Replacements in an 80-residue minibinder against a DinB family protein

Target, a DinB family protein from Dehalococcoidia bacterium (possibly one domain of it): MKMEVKDFALEALNEAQTALMQAVDGLNQDELLWEPKPGANHIAFILWHTLRVEDWFFQYMFQRTPQVWESEKWHHKLNLPDDPRVTGFGYTAEQVDSFPAVQLRDLVAYGEAVRARTVDYLRNLDPARFDEILKSRIFGDVSIGNLISLMLCEIAQHVGQIAYLRGLVKGEDK
Starting minibinder: DMIEELSRLLREFIKARSSGDGDDEEMMKMAEELAKKAKKFLKDSDDDDDIDDDVEIFLAMMALEFLRQLIAFLKWRKKN

Modelled complex:
Amino acid sequence: MKMEVKDFALEALNEAQTALMQAVDGLNQDELLWEPKPGANHIAFILWHTLRVEDWFFQYMFQRTPQVWESEKWHHKLNLPDDPRVTGFGYTAEQVDSFPAVQLRDLVAYGEAVRARTVDYLRNLDPARFDEILKSRIFGDVSIGNLISLMLCEIAQHVGQIAYLRGLVKGEDK
Amino acid sequence: DMIEELSRLLREFIKARSSGDGDDEEMMKMAEELAKKAKKFLKDSDDDDDIDDDVEIFLAMMALEFLRQLIAFLKWRKKN
Repeated sequence: MKMEVKDFALEALNEAQTALMQAVDGLNQDELLWEPKPGANHIAFILWHTLRVEDWFFQYMFQRTPQVWESEKWHHKLNLPDDPRVTGFGYTAEQVDSFPAVQLRDLVAYGEAVRARTVDYLRNLDPARFDEILKSRIFGDVSIGNLISLMLCEIAQHVGQIAYLRGLVKGEDK
Repeated sequence: DMIEELSRLLREFIKARSSGDGDDEEMMKMAEELAKKAKKFLKDSDDDDDIDDDVEIFLAMMALEFLRQLIAFLKWRKKN
């Protein structure tokens, strides 16, 4: 059977999710907040940031719908900022150091809720939309497919960072 | 004009990178200036109902992540 572009994207997301779940399995609170050196990002921050960008990208940027962060009030459950524009991008070392003691299962549950919306969007996306061009005065023309490709890479890159940090903190191979 | 300055700096950076003529110090200086301007753009930007503006924000975030990695690499290479 011929693989369509959306099927490729869904397979990549599934591979990243499998790798993420392996990377975070069994981590306790100290391991989630462990910094390999002072001011470096820890696993909890990287995970939260990644989920927030996915939520903003698919729900708000493309669909103009409330993010899961807002509609399901995950900011309250996780004790994190309610501002839908806050994704952790540009956080200082001090902001990372003061990251709350979030529960891993709550982060995972938020991520599952976000991913369910992402999968629904991609399954219903008209294949012709992948070639649709959007304007950027800074970066030039960019297709919806190119933007989605960048988001997939963003997710995979951060999953890799989490897996690497797990290896450092536990002394295990991924 | 911030958008115009960012666009100009980005084009100069891409040209220098693809030509291979710039040395590490020049590339790091260009990357640092571009990253500084991108950070200011992102700080001053608002989400609004125009998808083109949100696309600018997303692309600027991705570019800044790349630039931070490049700057860190060039600093490491200078020391080693």

The site on the target combines helical residues (H49, V53, W56, F57, Y60, M61, F62, L147, L150, M151, E154, Q157, H158), strand residues (L134, K135, V142) and loop residues (R64, R85, F89, G90, S136, R137, I138, F139). It is largely greasy and aromatic, with the basic side chains of R64, R85, K135 and R137 among the rest.

The binder has three helices. In the starting model, helix 3 supplied most of the interface. Its F58 sat among the target's W56, F57, L147, L150 and M151, while its L59 lay against F139 and L147. Its D54 paired with R64, and its E56 bonded around S136, R137 and I138. Helices 1 and 2 added I3, L6, L10, F41 and L42, and the acidic loop before helix 3 ran past Y60, R64 and R85.

Everything below, structures and outcomes alike, was computed by a model; nothing was measured in a laboratory. Each variant was built on the current lead, which at first was the starting design.

1. The first variant carried L10V in helix 1 and L64K in helix 3. Predicted binding was much weaker, so the current lead stayed. Before the change, the binder's L10 touched I138 and F139 on the target, and L64 touched F89. Both new side chains kept those neighbors, while I51 lost L134 and A60 lost F139. The listed contacts therefore account for little of the drop. One possible factor is that lysine brings a charge to a spot where leucine had offered only a greasy surface. The pair was not separated.

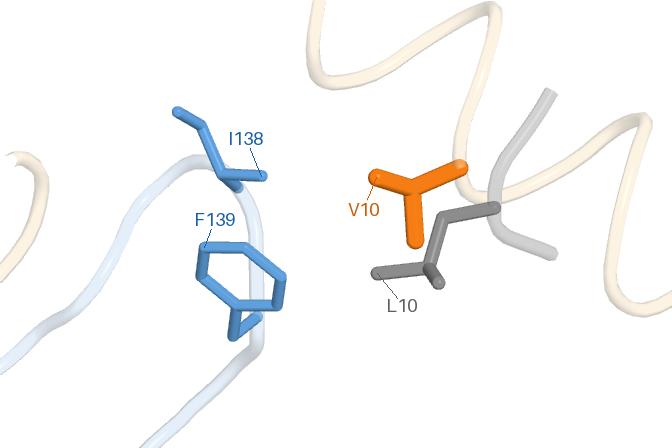
Close-up of L10V, with the old side chain in gray, the new one in orange and the target's I138 and F139 in blue. Only one of the repeated predictions is pictured each time, with dashes for its possible hydrogen bonds; the text follows the consensus of the predictions, so the two can differ.

2. E56Y and A63W, both in helix 3, came next. Together they were predicted to impair binding severely, and neither was kept. In the current lead, E56 used its side chain to hydrogen-bond S136 and the backbone of R137 and I138, and the small A63 rested on F139. The model gave no trustworthy placement for this variant, so the new contacts cannot be read. A plausible reason is bulk: both replacements put large aromatic rings where smaller side chains had fitted.

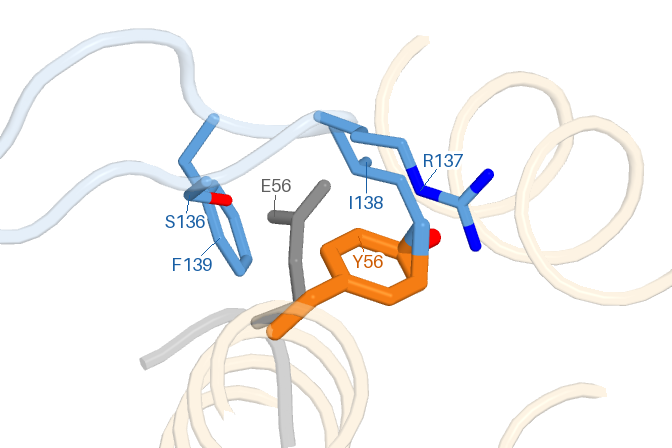
Close-up of E56Y beside the target's S136, R137, I138 and F139.

3. This variant combined D54V and F58L in helix 3. The modelled interaction became much weaker, and the lead was unchanged. D54 had formed a salt bridge with the target's R64 and touched W56, Y60 and M61; F58 had filled the space between W56, F57, L147, L150 and M151. No reliable pose emerged for the replacements. Losing a charge partner and an aromatic ring at once may have been costly, but the result cannot be divided between them.

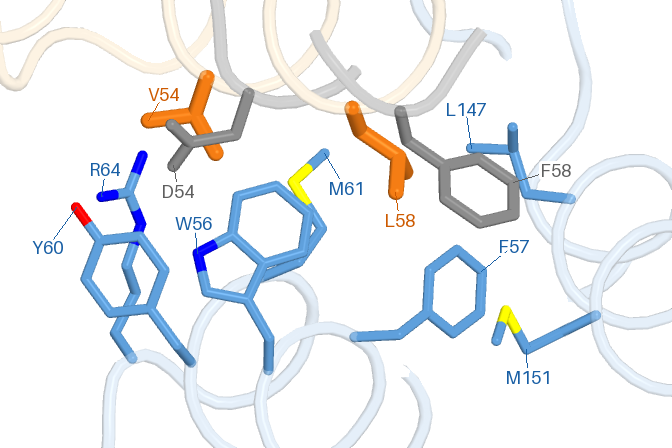
Close-up of F58L and D54V with the target's W56, F57, Y60, M61, R64, L147 and M151.

4. F58A and L59F altered neighboring positions in helix 3. Predicted binding fell a long way, leaving the current lead in place. F58 was the ring set among W56, F57, L147, L150 and M151, and L59 covered F139 and L147. The model could not place this variant with any certainty. Alanine is far too small to fill the space of a phenylalanine, which may explain part of the loss; the larger ring at 59 evidently did not make up for it.

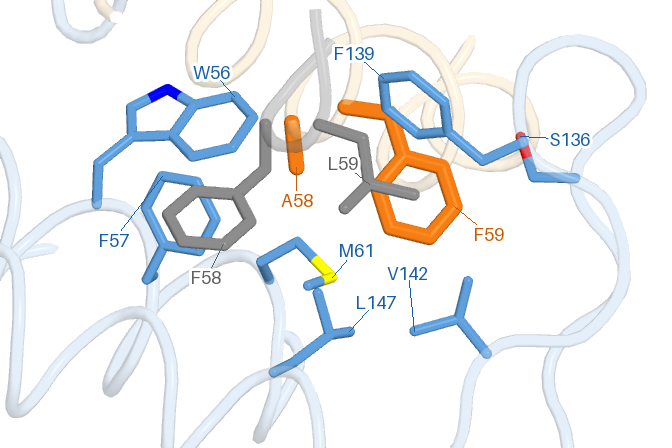
Close-up of F58A and L59F near the target's W56, F57, M61, S136, F139, V142 and L147.

5. E56A was paired with R68Q, near the end of helix 3. This variant was predicted to bind less well, a plain loss rather than a collapse, and it was set aside. With alanine at 56, the hydrogen bonds to S136 and to the backbone of R137 and I138 disappeared, leaving only contact with I138. R68 had made just slight contact with F89 and G90, and Q68 made none that lasted. New polar contacts appeared elsewhere, including a salt bridge from the binder's D53 to R137, yet they did not rescue the prediction. The likeliest reason is the missing acid at 56, though R68Q may have contributed.

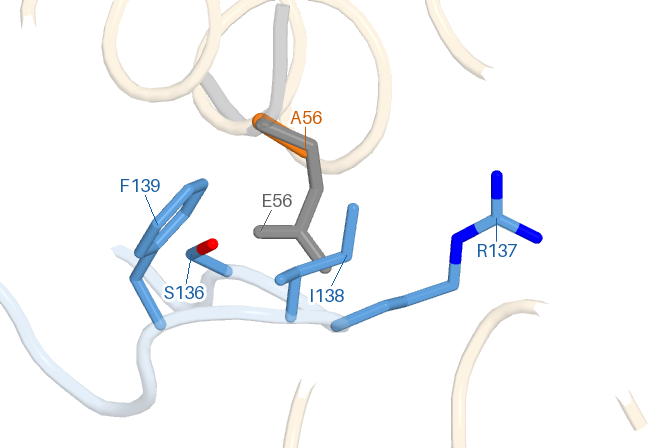
Close-up of E56A beside the target's S136, R137, I138 and F139.

6. D46Q and D49Q removed two acids from the loop before helix 3. Predicted binding was essentially unchanged, and the current lead was retained. D46 had only grazed R85, and Q46 did the same; D49 had lightly touched Y60 and R64, and Q49 held no lasting contact. Backbone hydrogen bonds from D48 to Y60 and from D50 to R64 were lost, while F58 gained contact with M61. Since both acids touched the target only lightly, their charge probably mattered little here.

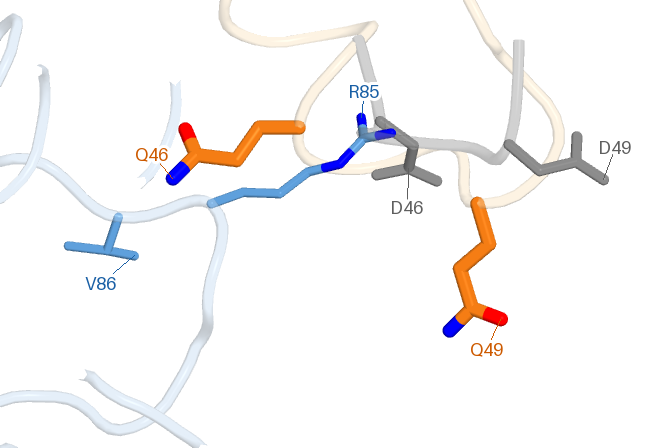
Close-up of D46Q and D49Q near the target's R85 and V86, with the old binder laid onto the new pose.

7. F41H, in helix 2, was tried alongside R68Q. The pair was predicted to impair binding, and the lead did not change. F41 had lain against the target's I138, whereas H41 scarcely reached it. L10 also lost I138, and E56 lost its packing against S136. Histidine is more polar than phenylalanine and so a poorer match for isoleucine, which may be why. R68Q was present in this variant too, so its share is unknown.

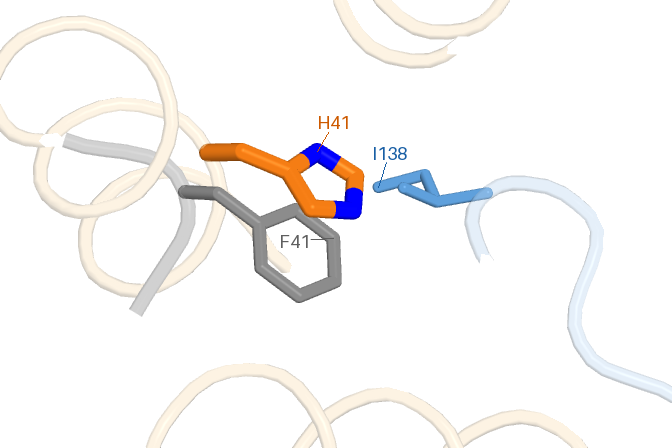
Close-up of F41H beside the target's I138.

8. D54E and L59I were both conservative on paper. Even so, the modelled interaction was much weaker, and neither replacement was adopted. D54 had its salt bridge with R64 and its contacts with W56, Y60 and M61; L59 had F139 and L147. The model offered no dependable pose, so there is no contact evidence for the cause. One inference is that this stretch of helix 3 is closely fitted, so that a longer acid or a differently branched side chain can disturb it.

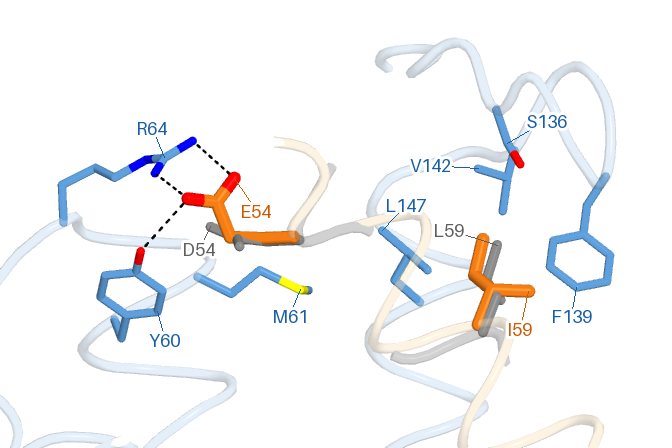
Close-up of D54E and L59I with the target's Y60, M61, R64, S136, F139, V142 and L147.

9. V55E and E65N changed helix 3 again. Predicted binding became far weaker, and the current lead stood. V55 had been tucked against the target's L134 and L147. E65 had touched F89 while lying close to E154, a residue of the same charge. The variant's pose was too uncertain to interpret. Putting a charge against two leucines is the probable problem; whether E65N helped or hurt cannot be told.

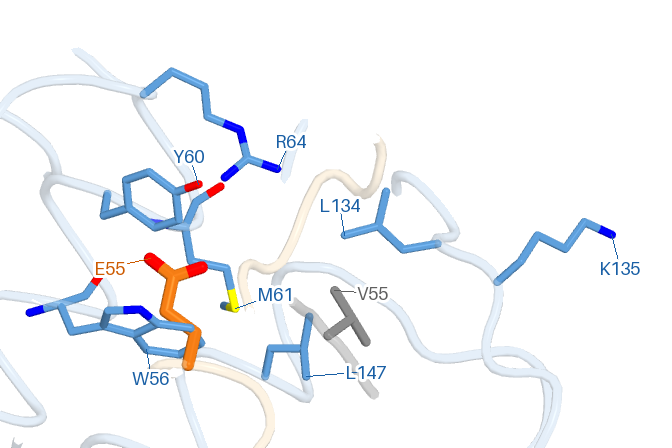
Close-up of V55E near the target's W56, Y60, M61, R64, L134, K135 and L147, with the variant laid onto the earlier design's pose.

10. I51V and L59Y followed, also in helix 3. The prediction was for a large loss of binding, so the lead was kept. I51 had rested on L134, and L59 on F139 and L147. Once more the model found no firm placement. I51V is a small trim, so the bulky, partly polar tyrosine at 59 looks the likelier source of trouble, but the two were not tested apart.

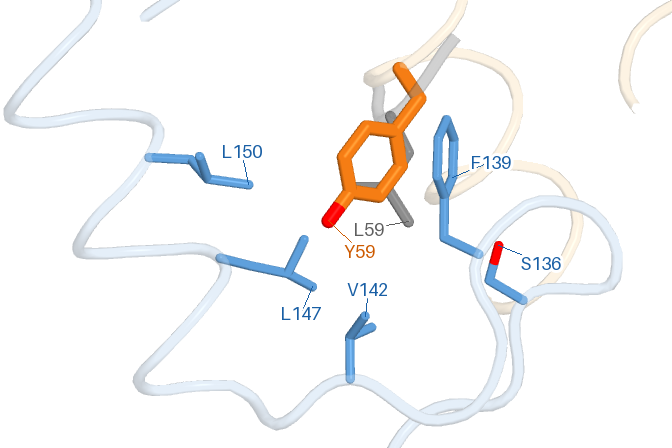
Close-up of L59Y with the target's S136, F139, V142, L147 and L150.

11. D52W, at the start of helix 3, was joined with F58L. Binding was predicted to be much weaker, and both were dropped. D52 had only brushed L134 and K135, while F58 held its place among W56, F57, L147, L150 and M151. No credible pose was available. Leucine keeps the greasy character of F58 but not its aromatic ring, which could matter beside W56 and F57; the large tryptophan at 52 may equally be to blame.

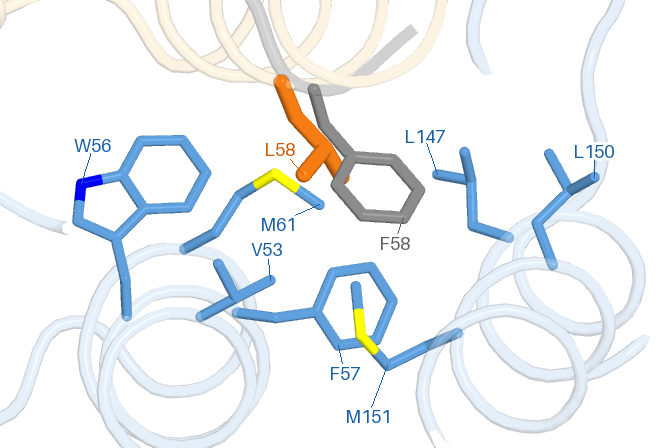
Close-up of F58L beside the target's V53, W56, F57, M61, L147, L150 and M151.

12. I3P, near the start of helix 1, was combined with D54L in helix 3. This variant was predicted to improve binding, and it became the current lead with both replacements carried forward. L54 gave up the salt bridge with R64 but still lay against W56, Y60, M61 and R64. P3 kept R137 and lost I138, which the binder's S7 now touched. Backbone hydrogen bonds from D48 and D50 were also lost. Leucine probably suits the greasy, aromatic surroundings of position 54 better than an acid does, though I3P may share the credit.

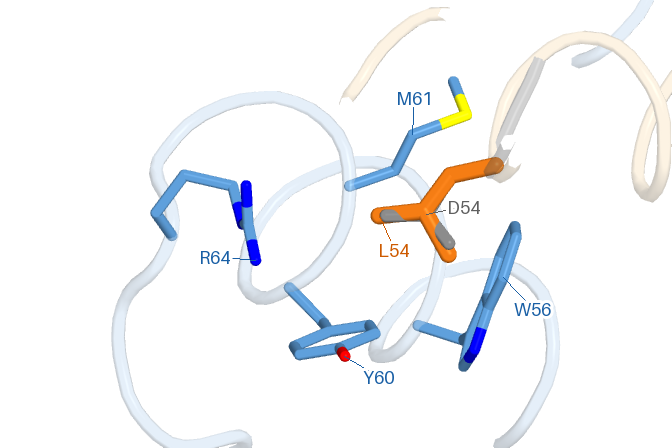
Close-up of D54L beside the target's W56, Y60, M61 and R64.

13. E56W and A60F were then added to the new lead. Predicted binding was much weaker, and the lead remained as it was. W56 on the binder kept only I138, losing the hydrogen bonds that E56 had made to S136 and to the backbone of R137 and I138. F60 pressed more fully on F139 than A60 had, and K39 gained contact with G90. Meanwhile P3, L6 and F41 lost their places on R137 and I138. The added bulk may have pushed helices 1 and 2 away from the target.

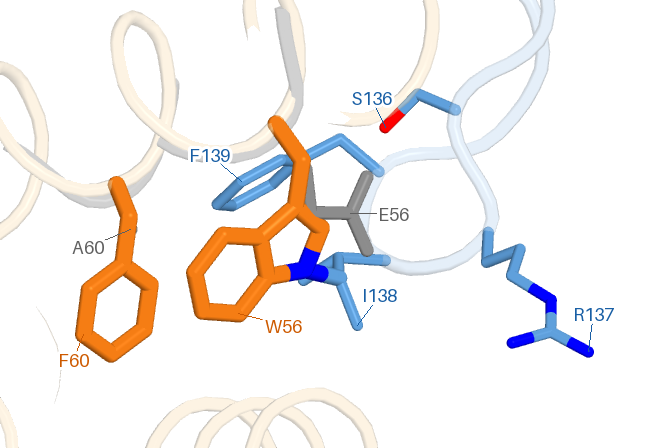
Close-up of E56W and A60F with the target's S136, R137, I138 and F139.

14. L42Y, in helix 2, was paired with L59N in helix 3. The modelled interaction weakened greatly, and the lead held. Y42 kept F89 and gained hydrogen bonds with R85; N59 gained one to S136 and touched I138 and F139, but no longer L147. The whole pose shifted, and F41, F58 and A63 each lost a greasy contact. The new hydrogen bonds apparently did not repay that loss, perhaps because polar asparagine suits L147 poorly.

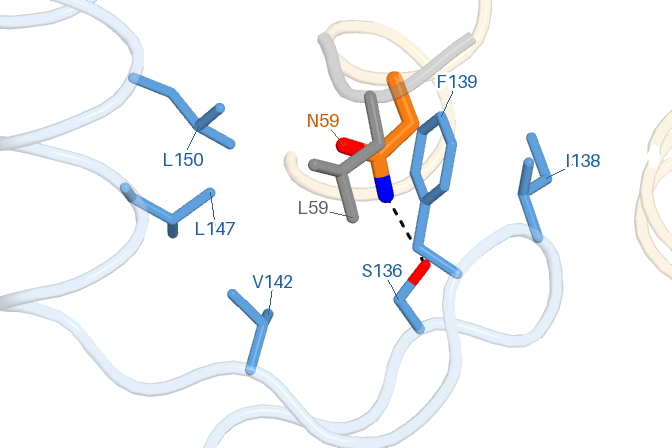
Close-up of L59N with the target's S136, I138, F139, V142, L147 and L150.

15. D49G and D52E altered the loop and the start of helix 3. Predicted binding was stronger, and both replacements entered the lead. In the preceding lead, D49 had bonded to Y60 and formed a salt bridge with R64; G49 retained only its backbone hydrogen bond to R64. E52, by contrast, settled against L134 and K135 and hydrogen-bonded the backbone of K135, where D52 had barely made contact. The longer acid's extra reach is the likely benefit, although the effect of D49G was not isolated.

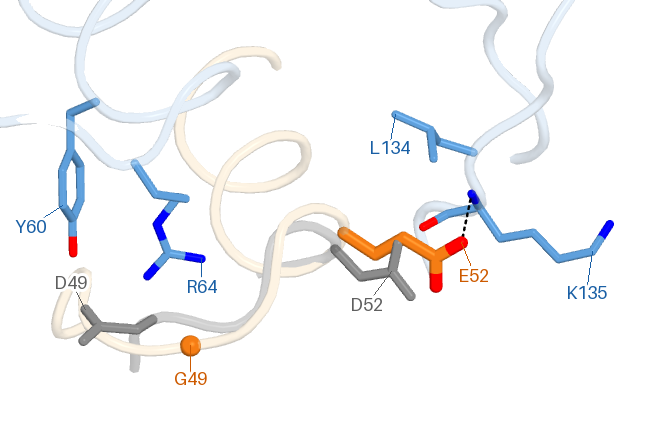
Close-up of D52E and D49G near the target's Y60, R64, L134 and K135.

This last variant was the overall best, with I3P, D49G, D52E and D54L together. It was predicted to bind far more strongly than the starting design, in a confidently modelled pose.

Final minibinder: DMPEELSRLLREFIKARSSGDGDDEEMMKMAEELAKKAKKFLKDSDDDGDIEDLVEIFLAMMALEFLRQLIAFLKWRKKN

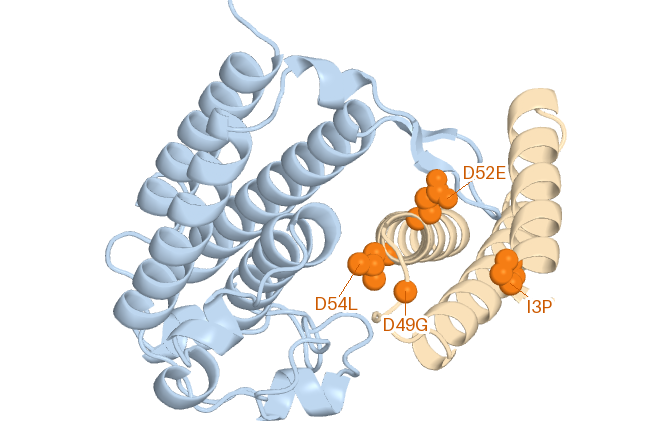
The whole final complex, with the target in pale blue, the binder in pale orange and the side chains that differ from the start as orange spheres.

What this target wants from a binder, as far as the predictions show, is a well-fitted third helix. They favor phenylalanine at 58, among W56, F57, L147, L150 and M151: leucine and alanine there both appeared only in variants that fared much worse, always with a second replacement. They favor leucine at 59, against F139 and L147, since phenylalanine, isoleucine, tyrosine and asparagine all came with large predicted losses, again never alone. Position 55 is best kept small and greasy, facing M61 and L147.

Position 56 calls for an acid that can hydrogen-bond S136 and the backbone of R137 and I138; alanine, tyrosine and tryptophan all accompanied weaker predictions. At 54, leucine beside W56, Y60 and M61 was part of an improvement, whereas valine and glutamate sat in failed pairs. At 52, glutamate reaching K135 looks useful, and tryptophan does not. In the loop, position 49 seems tolerant: glutamine was neutral in its pair, and glycine was part of a gain.

On helices 1 and 2, the predictions support greasy side chains at 10 and 41 near I138 and F139, with less certainty. Things to avoid are charge against the leucines, oversized rings at 56 and 59, and trading greasy contact for a few new hydrogen bonds. Single replacements would be needed to settle which partner mattered in each pair.